# Side-chain replacements in a nanobody against a bacterial copper ion binding protein

The target is a copper ion binding protein from bacteria, or possibly one domain of it. The site covered by the binder, a nanobody, is formed mainly by helices and neighbouring loops.

Target sequence: MTTTVIRIDGMSCGHCVNWIEQALRRIEGISEAMVDMERQQAKVSFDETTVTNDMMAEAIEKAGYKVAEFIDAG

Starting nanobody: QVQLVETGGGLVQAGGSLRLSCAASGNISSIDAIGWFRQAPGKQRELVAAIYRNGGIDYADSVKGRFTISRDNTKGSVYLQMNSLKPEDTAVYYCAAQVDTPRRYLDVYWGRGTQVTVSS

A model of the two together, with the target as the first chain:
């Protein structure tokens, strides 16, 4: 299990939290997706052997948002 | 597969009302959520309202109290009733569906959009 933080452009308020979290949770291998509206970020825990950053970015962009960057916790 | 078609857009004066419809076809039983987004010229696309399989509903603060999202459980259609329209509501409105399928990563489907123009 690995955790990453994703900065997402286009989150205008807290109402998009559920929409984005559900899009991420559809990816097999994601165990947790938590959107922080104040930071404009998603914190995602995933199986790094099956889930890639590109897969997470594509899900967010298909859901109508733009990935600005991936932020490692270290 | 899911196909979405928006209807109900048009030109309306400020203070007026419009009702947008999102007609879904294909594997509609797998739809987990439907949302209405809008994009005005030069602005980022924003979620306006969403309705979820469990009955949960979200609204953007800018439309709360004026817009109502609803679902026809017999047809799989989703509606956005827009009252007290303002010029800042002018945008192309899109419906989008998140599809709940096993082991699918990227099952979000989008309609083509419908123009809403609110004149002052």
């Amino acid at each position: 299990m690995t955790t990453t933080v994703i900065r997402i452009d286009g989150m205008s308020c807290g109402h998009c939290v559920n929409w984005i979290e559900q899009a991420l949770r559809r990816i097999e291998g994601i165990s947790e997706a938590m959107v922080d509206m104040e930071r404009q970020q998603a914190k995602v825990s995933f199986d790094e052997t099956t889930v890639t950053n590109d897969m997470m970015a594509e899900a967010i962009e298909k859901a109508g948002y733009k990935v600005a960057e991936f932020i490692d916790a270290g | 597969q899911v196909q979405l078609v928006e209807t109900g857009g048009g030109l309306v004066q400020a203070g007026g009302s419009l009702r947008l419809s999102c007609a879904a076809s294909g594997n509609i039983s797998s739809i987990d959520a439907i949302g209405w987004f809008r994009q005005a010229p030069g602005k980022q696309r924003e979620l306006v309202a969403a309705i979820y399989r469990n009955g949960g509903i979200d609204y953007a603060d800018s439309v709360k109290g004026r817009f109502t999202i609803s679902r026809d459980n017999t047809k799989g259609s989703v509606y956005l009733q827009m009252n007290s329209l303002k010029p800042e509501d002018t945008a192309v409105y899109y419906c989008a569906a998140q599809v709940d399928t096993p082991r699918r990563y990227l099952d979000v489907y989008w309609g083509r959009g419908t123009q809403v123009t609110v004149s002052s």

On the target, Asn18, Trp19, Gln22, Ala23 and Arg26 lie along one helical stretch, and Met55, Glu58, Ala59, Lys62 and Ala63 along another. Loops contribute Cys13, His15, Cys16, Ile27 and Glu28, among others. The nanobody meets this surface with its framework and its three variable loops, CDR1, CDR2 and CDR3. Numbering is sequential along each chain and follows no antibody scheme.

All structures and outcomes here come from computation, and none has been measured in an experiment. Each mutant is made from, and compared with, the baseline, meaning the best design so far.

## Valine 108 to threonine

Replacing valine 108 with threonine in CDR3 leaves predicted binding about the same. Both side chains rest against the target's Lys62 and Ala63. Threonine has nearly the shape of valine, with a hydroxyl in place of a methyl group, so this spot seems to accept some polarity without rewarding it. The starting design remains the baseline.

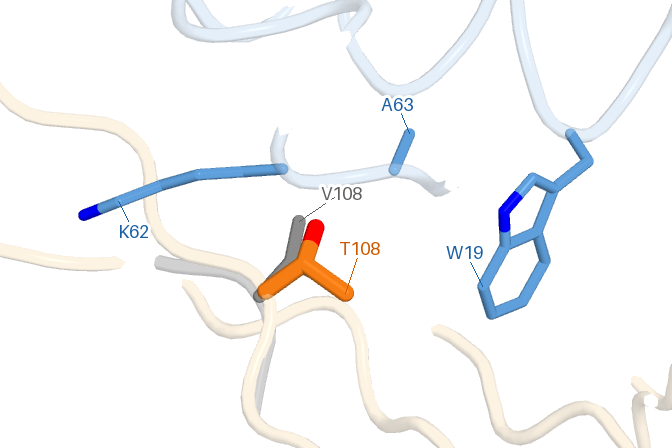
Valine 108 (gray) to threonine (orange), with the target's Trp19, Lys62 and Ala63 in blue. Throughout, dashed lines are the polar contacts of just the one model drawn; the text follows the consensus of the predictions, so the two can differ.

## Glutamine 98 to isoleucine

The glutamine 98 to isoleucine mutant, also in CDR3, is predicted to bind about as tightly as the baseline. Glutamine touches the target's Trp19 and Ala23 and hydrogen bonds to the Trp19 backbone. Isoleucine cannot make that bond, but it extends the packing to Gln22 and Arg26. Elsewhere, the binder's Asp58 loses its hydrogen bond to the target's Asn18. Added packing may offset the lost polar contacts, and the replacement is not kept.

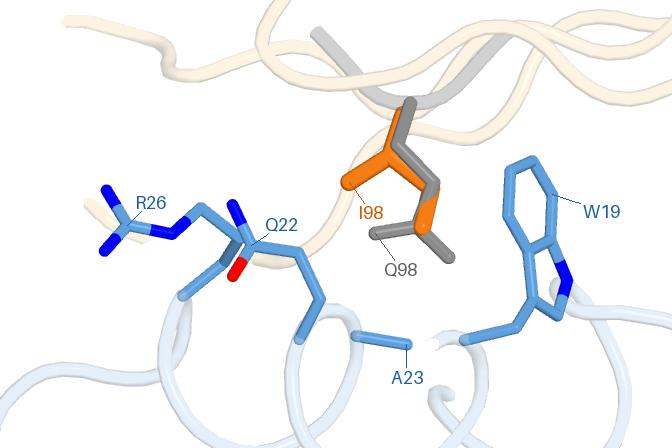
Glutamine 98 to isoleucine, beside the target's Trp19, Gln22, Ala23 and Arg26.

## Aspartate 32 to glutamate and tyrosine 52 to phenylalanine

With aspartate 32 changed to glutamate in CDR1 and tyrosine 52 to phenylalanine in CDR2, the nanobody is predicted to bind more tightly. Glutamate keeps the salt bridge to the target's Arg26 and, being one carbon longer, also lies against that residue. Phenylalanine gives up tyrosine's hydrogen bond to the target's Trp19 backbone but still covers Asn18, Trp19 and Gln22.

In CDR3, Leu106 gains contact with the target's Gln22, while Gln98 loses contact with Ala23. The longer acid, the less polar ring or both could be responsible, since neither is tried alone. Both enter the baseline.

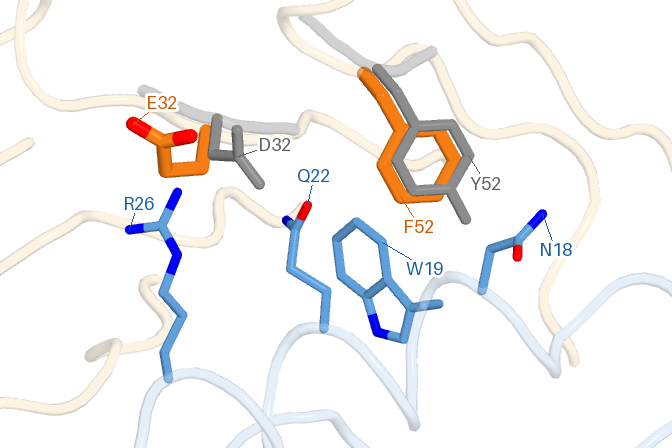
Aspartate 32 to glutamate and tyrosine 52 to phenylalanine, with the target's Asn18, Trp19, Gln22 and Arg26.

## Tyrosine 105 to methionine

Changing tyrosine 105 to methionine in CDR3 gives a mutant predicted to bind more tightly. Tyrosine touches only Ile27 on the target, whereas methionine also reaches Met55 and Glu58. Its flexible, nonpolar chain probably fits between loop and helix better than a rigid ring does. The gain comes even though the binder's Arg103 now sits near the target's Lys62, another positive charge. Met105 is carried forward.

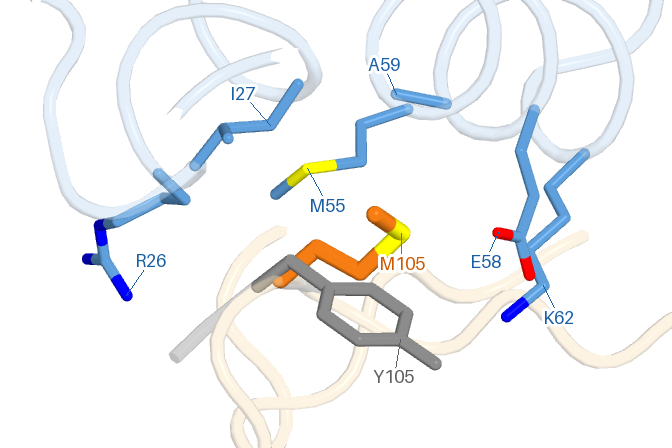
Tyrosine 105 to methionine, among target residues including Ile27, Met55 and Glu58.

## Alanine 33 to isoleucine and glutamine 98 to valine

The mutant combining alanine 33 to isoleucine in CDR1 with glutamine 98 to valine is predicted to bind much more weakly. In the baseline, both positions touch the target's Trp19, and Gln98 hydrogen bonds to the Trp19 backbone and, by this stage, to Gln22. The mutant cannot be placed reliably on the target, so its contacts are unknown. Crowding at Trp19 and lost hydrogen bonds are both plausible causes, and neither replacement is kept.

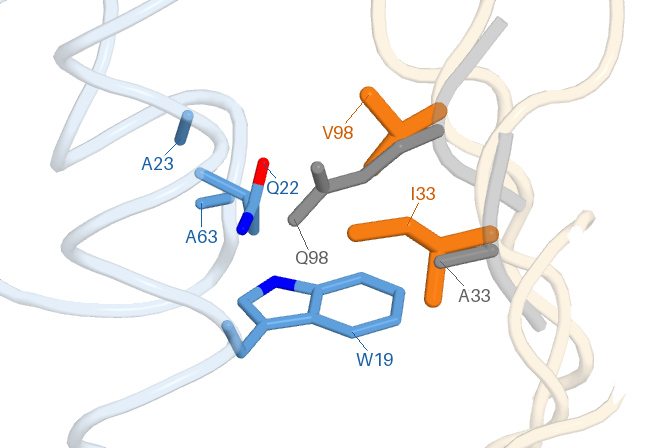
Alanine 33 to isoleucine and glutamine 98 to valine, with the target's Trp19, Gln22, Ala23 and Ala63.

## Glutamine 98 to serine

Shortening glutamine 98 to serine makes predicted binding much weaker, and no dependable model of the complex emerges. Serine can form hydrogen bonds, but it is probably too short to reach glutamine's partners on the target, Trp19 and Gln22, and too small to compensate through packing. The baseline stands.

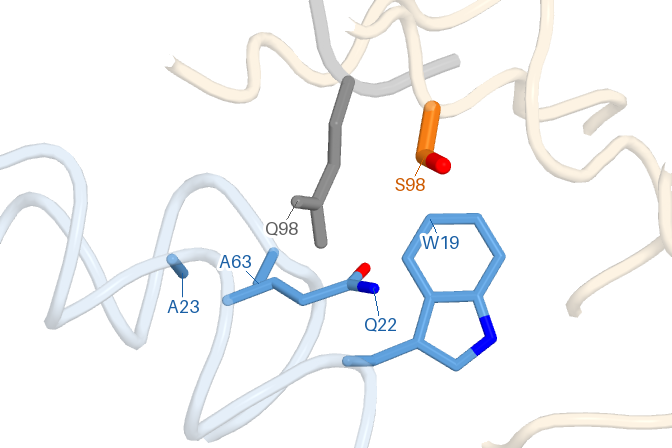
Glutamine 98 to serine, near the target's Trp19, Gln22, Ala23 and Ala63.

## Arginine 104 to tyrosine and leucine 106 to alanine

When arginine 104 becomes tyrosine and leucine 106 becomes alanine, both in CDR3, the design is predicted to bind more weakly. Arg104 holds the target's Glu28 through a salt bridge, packing and hydrogen bonds, including one between the backbones, and also bonds to the Thr50 backbone. Tyrosine trades all this for contact with Met55. Leu106 lies against the target's Gln22 and Arg26, while the smaller alanine touches Ala23 and Arg26.

The binder also loses the bond from its Gln98 to Gln22 and the salt bridge from its Asp100 to Arg26. These changes suggest a shifted loop, but the cost cannot be assigned to either replacement. Both are dropped.

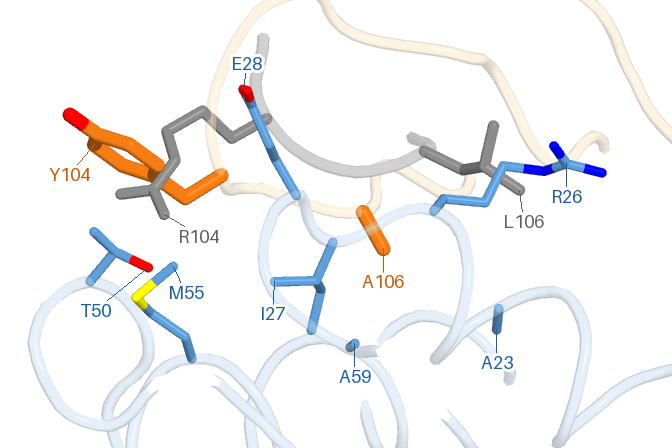
Arginine 104 to tyrosine and leucine 106 to alanine, with target residues including Ala23, Arg26, Glu28, Thr50 and Met55.

## Methionine 105 to aspartate

The methionine 105 to aspartate mutant is predicted to bind far more weakly. Where methionine nestles against the target's Ile27, Met55 and Glu58, aspartate makes no lasting contact. The neighbouring Arg104 also loses its backbone-to-backbone bond with the target's Glu28. A short, negative side chain is likely a poor match for a nonpolar patch bordered by a glutamate. Methionine stays.

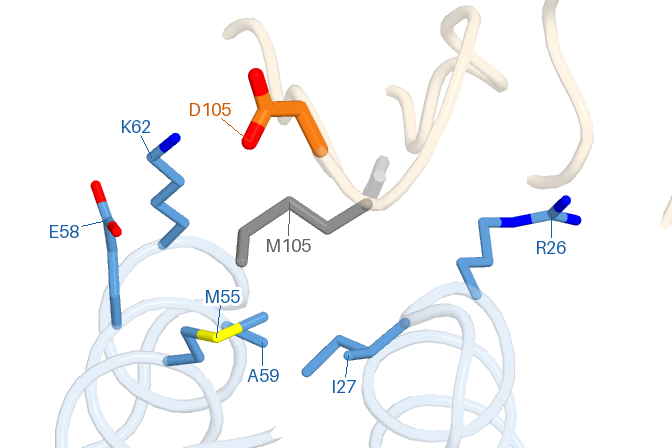
Methionine 105 to aspartate, with target residues including Ile27, Met55 and Glu58.

## Phenylalanine 52 to aspartate

Much weaker binding is predicted when phenylalanine 52 changes to aspartate. The ring covers the target's Asn18, Trp19 and Gln22, but aspartate only grazes Asn18 and Gln22 and misses Trp19. The binder's Asp58 and Gln98 also lose their hydrogen bonds to Asn18 and Gln22, respectively. A small charged group presumably cannot stand in for a broad nonpolar face against tryptophan, and the baseline is unchanged.

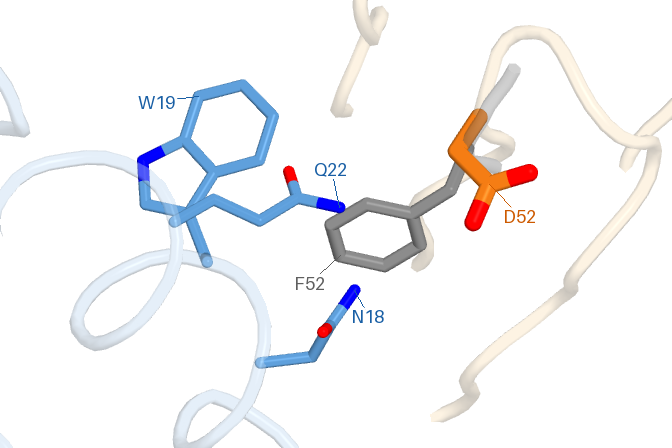
Phenylalanine 52 to aspartate, beside the target's Asn18, Trp19 and Gln22.

## Alanine 96 to tyrosine

Enlarging alanine 96 to tyrosine at the base of CDR3 yields a mutant predicted to bind much more weakly. Alanine sits directly against the target's Trp19, and with tyrosine there is no trustworthy arrangement of the two proteins. The likely reason is that a space suited to a methyl group cannot hold an aromatic ring. Alanine is retained.

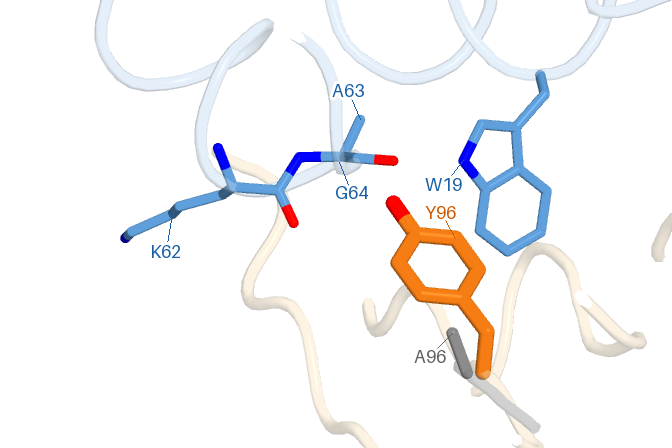
Alanine 96 to tyrosine, laid onto the baseline's pose, with the target's Trp19, Lys62, Ala63 and Gly64.

## Phenylalanine 52 to tryptophan

With phenylalanine 52 changed to tryptophan, the nanobody is predicted to bind much more weakly. Both rings touch the target's Asn18, Trp19 and Gln22, so the local contacts do not explain the result.

Farther away, the binder's Gln98 switches its hydrogen bond from Gln22 to Arg26, its Leu106 picks up Ala59, and its Arg104 loses the salt bridge to Glu28. The larger ring may alter how CDR3 sits on the target. The baseline keeps phenylalanine.

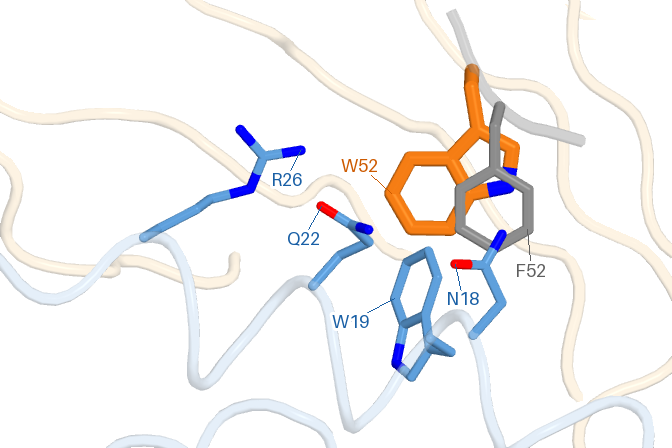
Phenylalanine 52 to tryptophan, with the target's Asn18, Trp19, Gln22 and Arg26.

## Glutamine 98 to phenylalanine

Replacing glutamine 98 with phenylalanine greatly weakens predicted binding. The modelled complex is too uncertain to show new contacts. Phenylalanine's side chain cannot reproduce the hydrogen bonds to the target's Trp19 and Gln22, and its rigid ring may not fit against the helix. The replacement is discarded.

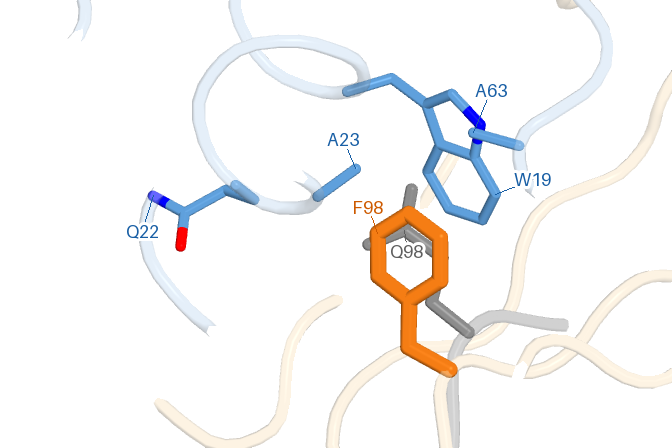
Glutamine 98 to phenylalanine, near the target's Trp19, Gln22, Ala23 and Ala63.

## Leucine 106 to proline

The leucine 106 to proline mutant is predicted to bind more weakly. Proline touches the target's Ile27 instead of Gln22 and Arg26. The binder's Glu32 loses its salt bridge to Arg26, and its Gln98 exchanges the hydrogen bond to Gln22 for one to the Ala23 backbone, along with added packing. Proline restricts the backbone and lacks leucine's reach, which may unsettle the contacts around Arg26. Leucine stays.

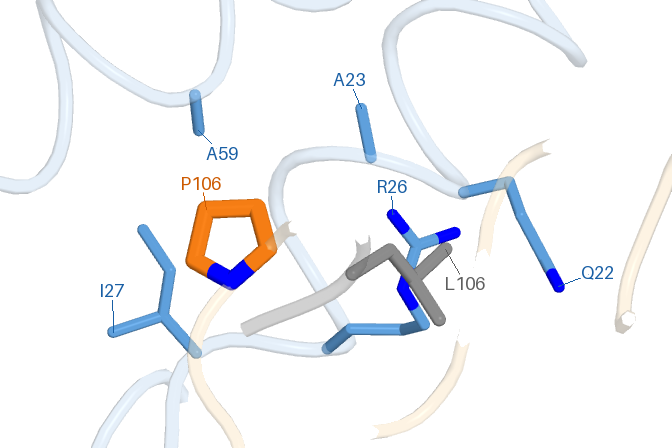
Leucine 106 to proline, with target residues including Gln22, Arg26 and Ile27.

## Glutamine 98 to methionine

Changing glutamine 98 to methionine gives a design predicted to bind far more weakly, so the baseline holds. Methionine lies against the target's Trp19, Gln22 and Ala23 but makes none of glutamine's hydrogen bonds. The binder's Leu106 gains contacts with Ala23, Ala59 and Lys62, while its Arg104 loses the Glu28 salt bridge and the Thr50 bond.

Since methionine and glutamine are similar in size, the amide seems to matter. However, isoleucine is tolerated in the starting design, where Gln98 has no bond to Gln22, so the amide's value may depend on the surrounding interface.

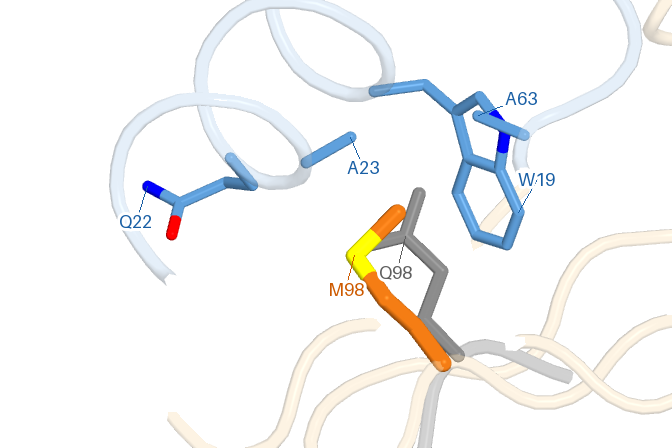
Glutamine 98 to methionine, beside the target's Trp19, Gln22, Ala23 and Ala63.

## Glutamine 98 to tryptophan

The glutamine 98 to tryptophan mutant is predicted to bind much more weakly. It has no well-defined position on the target. The bulky indole probably crowds the target's Trp19 and Gln22, where glutamine fits and forms hydrogen bonds. Glutamine remains in the baseline.

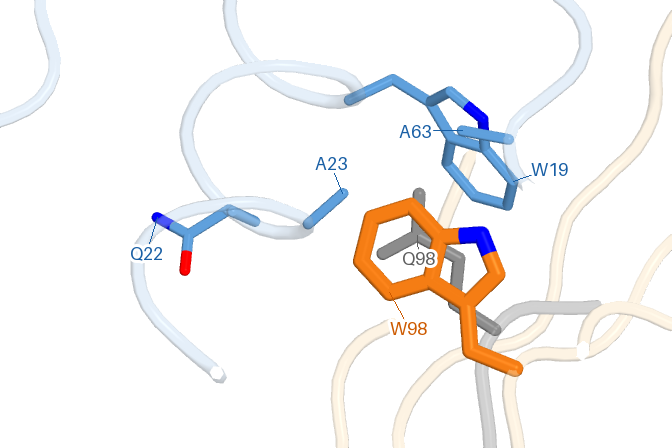
Glutamine 98 to tryptophan, with the target's Trp19, Gln22, Ala23 and Ala63.

## Arginine 104 to proline

With arginine 104 changed to proline, the nanobody is predicted to bind more tightly. Of arginine's contacts with the target's Glu28 and Thr50, only the backbone-to-backbone hydrogen bond with Glu28 survives. In the framework, Ala60 gains contact with the target's Cys13, and Asp61 forms a backbone hydrogen bond with it.

Proline may stiffen CDR3 in a shape that suits the target. The result also suggests that losing the Glu28 salt bridge is not, by itself, what weakens the earlier mutants in the predictions. Pro104 joins the baseline.

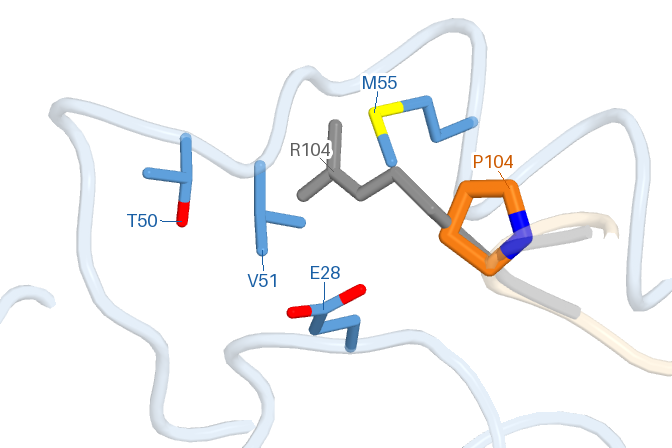
Arginine 104 to proline, near the target's Glu28, Thr50, Val51 and Met55.

## Aspartate 58 to leucine and leucine 106 to tyrosine

Together, aspartate 58 to leucine in CDR2 and leucine 106 to tyrosine make predicted binding much weaker. In the baseline, Asp58 touches the target's Cys16 and Asn18 and hydrogen bonds to the latter, while Leu106 rests on Gln22 and Arg26. The mutant yields no reliable complex. Leucine's side chain cannot bond to Asn18, and tyrosine may be too bulky at 106, but their effects cannot be separated. Neither is kept.

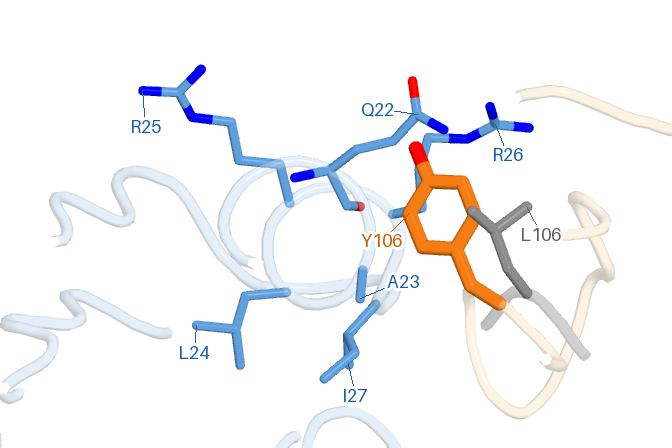
Leucine 106 to tyrosine, laid onto the baseline's pose, with target residues including Gln22, Ala23, Arg26 and Ile27.

## The final design and what the target wants

The best design carries aspartate 32 to glutamate, tyrosine 52 to phenylalanine, arginine 104 to proline and tyrosine 105 to methionine. It is predicted to bind much more tightly than the starting nanobody, and its interface is modelled with confidence.

Final nanobody: QVQLVETGGGLVQAGGSLRLSCAASGNISSIEAIGWFRQAPGKQRELVAAIFRNGGIDYADSVKGRFTISRDNTKGSVYLQMNSLKPEDTAVYYCAAQVDTPRPMLDVYWGRGTQVTVSS

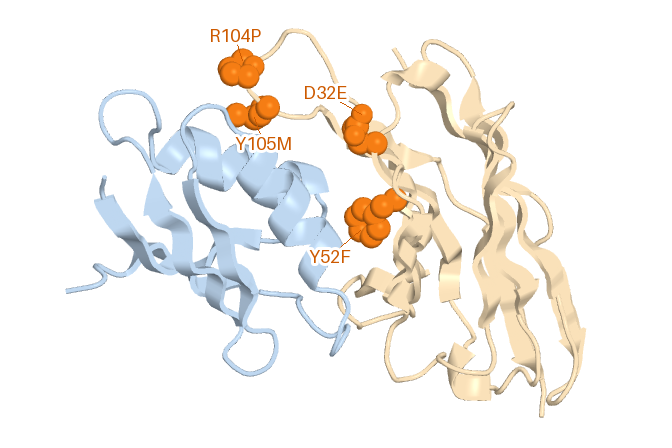
The final complex, with the target in pale blue, the binder in pale orange and the side chains that differ from the start as orange spheres.

The predictions favor a close, largely nonpolar fit around the target's Trp19. The binder supplies it with small alanines at 33 and 96, the framework's Phe37 and Leu47, and phenylalanine at 52. Polar groups complete the fit, with Gln98 bonding to the target's Trp19 backbone and Gln22, and Asp58 to its Asn18.

Around this centre, the favored design pairs acids with the target's positive charges: Glu32 and Asp100 with Arg26, and Asp107 with Lys62. In CDR3, the predictions prefer proline at 104 with the backbone bond to the target's Glu28 intact, a flexible nonpolar methionine at 105, and leucine at 106.

They argue against extra bulk beside Trp19 at binder positions 52, 96 and 98, against aspartate at the packing positions 52 and 105, and against proline at 106. Once Gln98 bonds to both Trp19 and Gln22, they favor leaving it in place.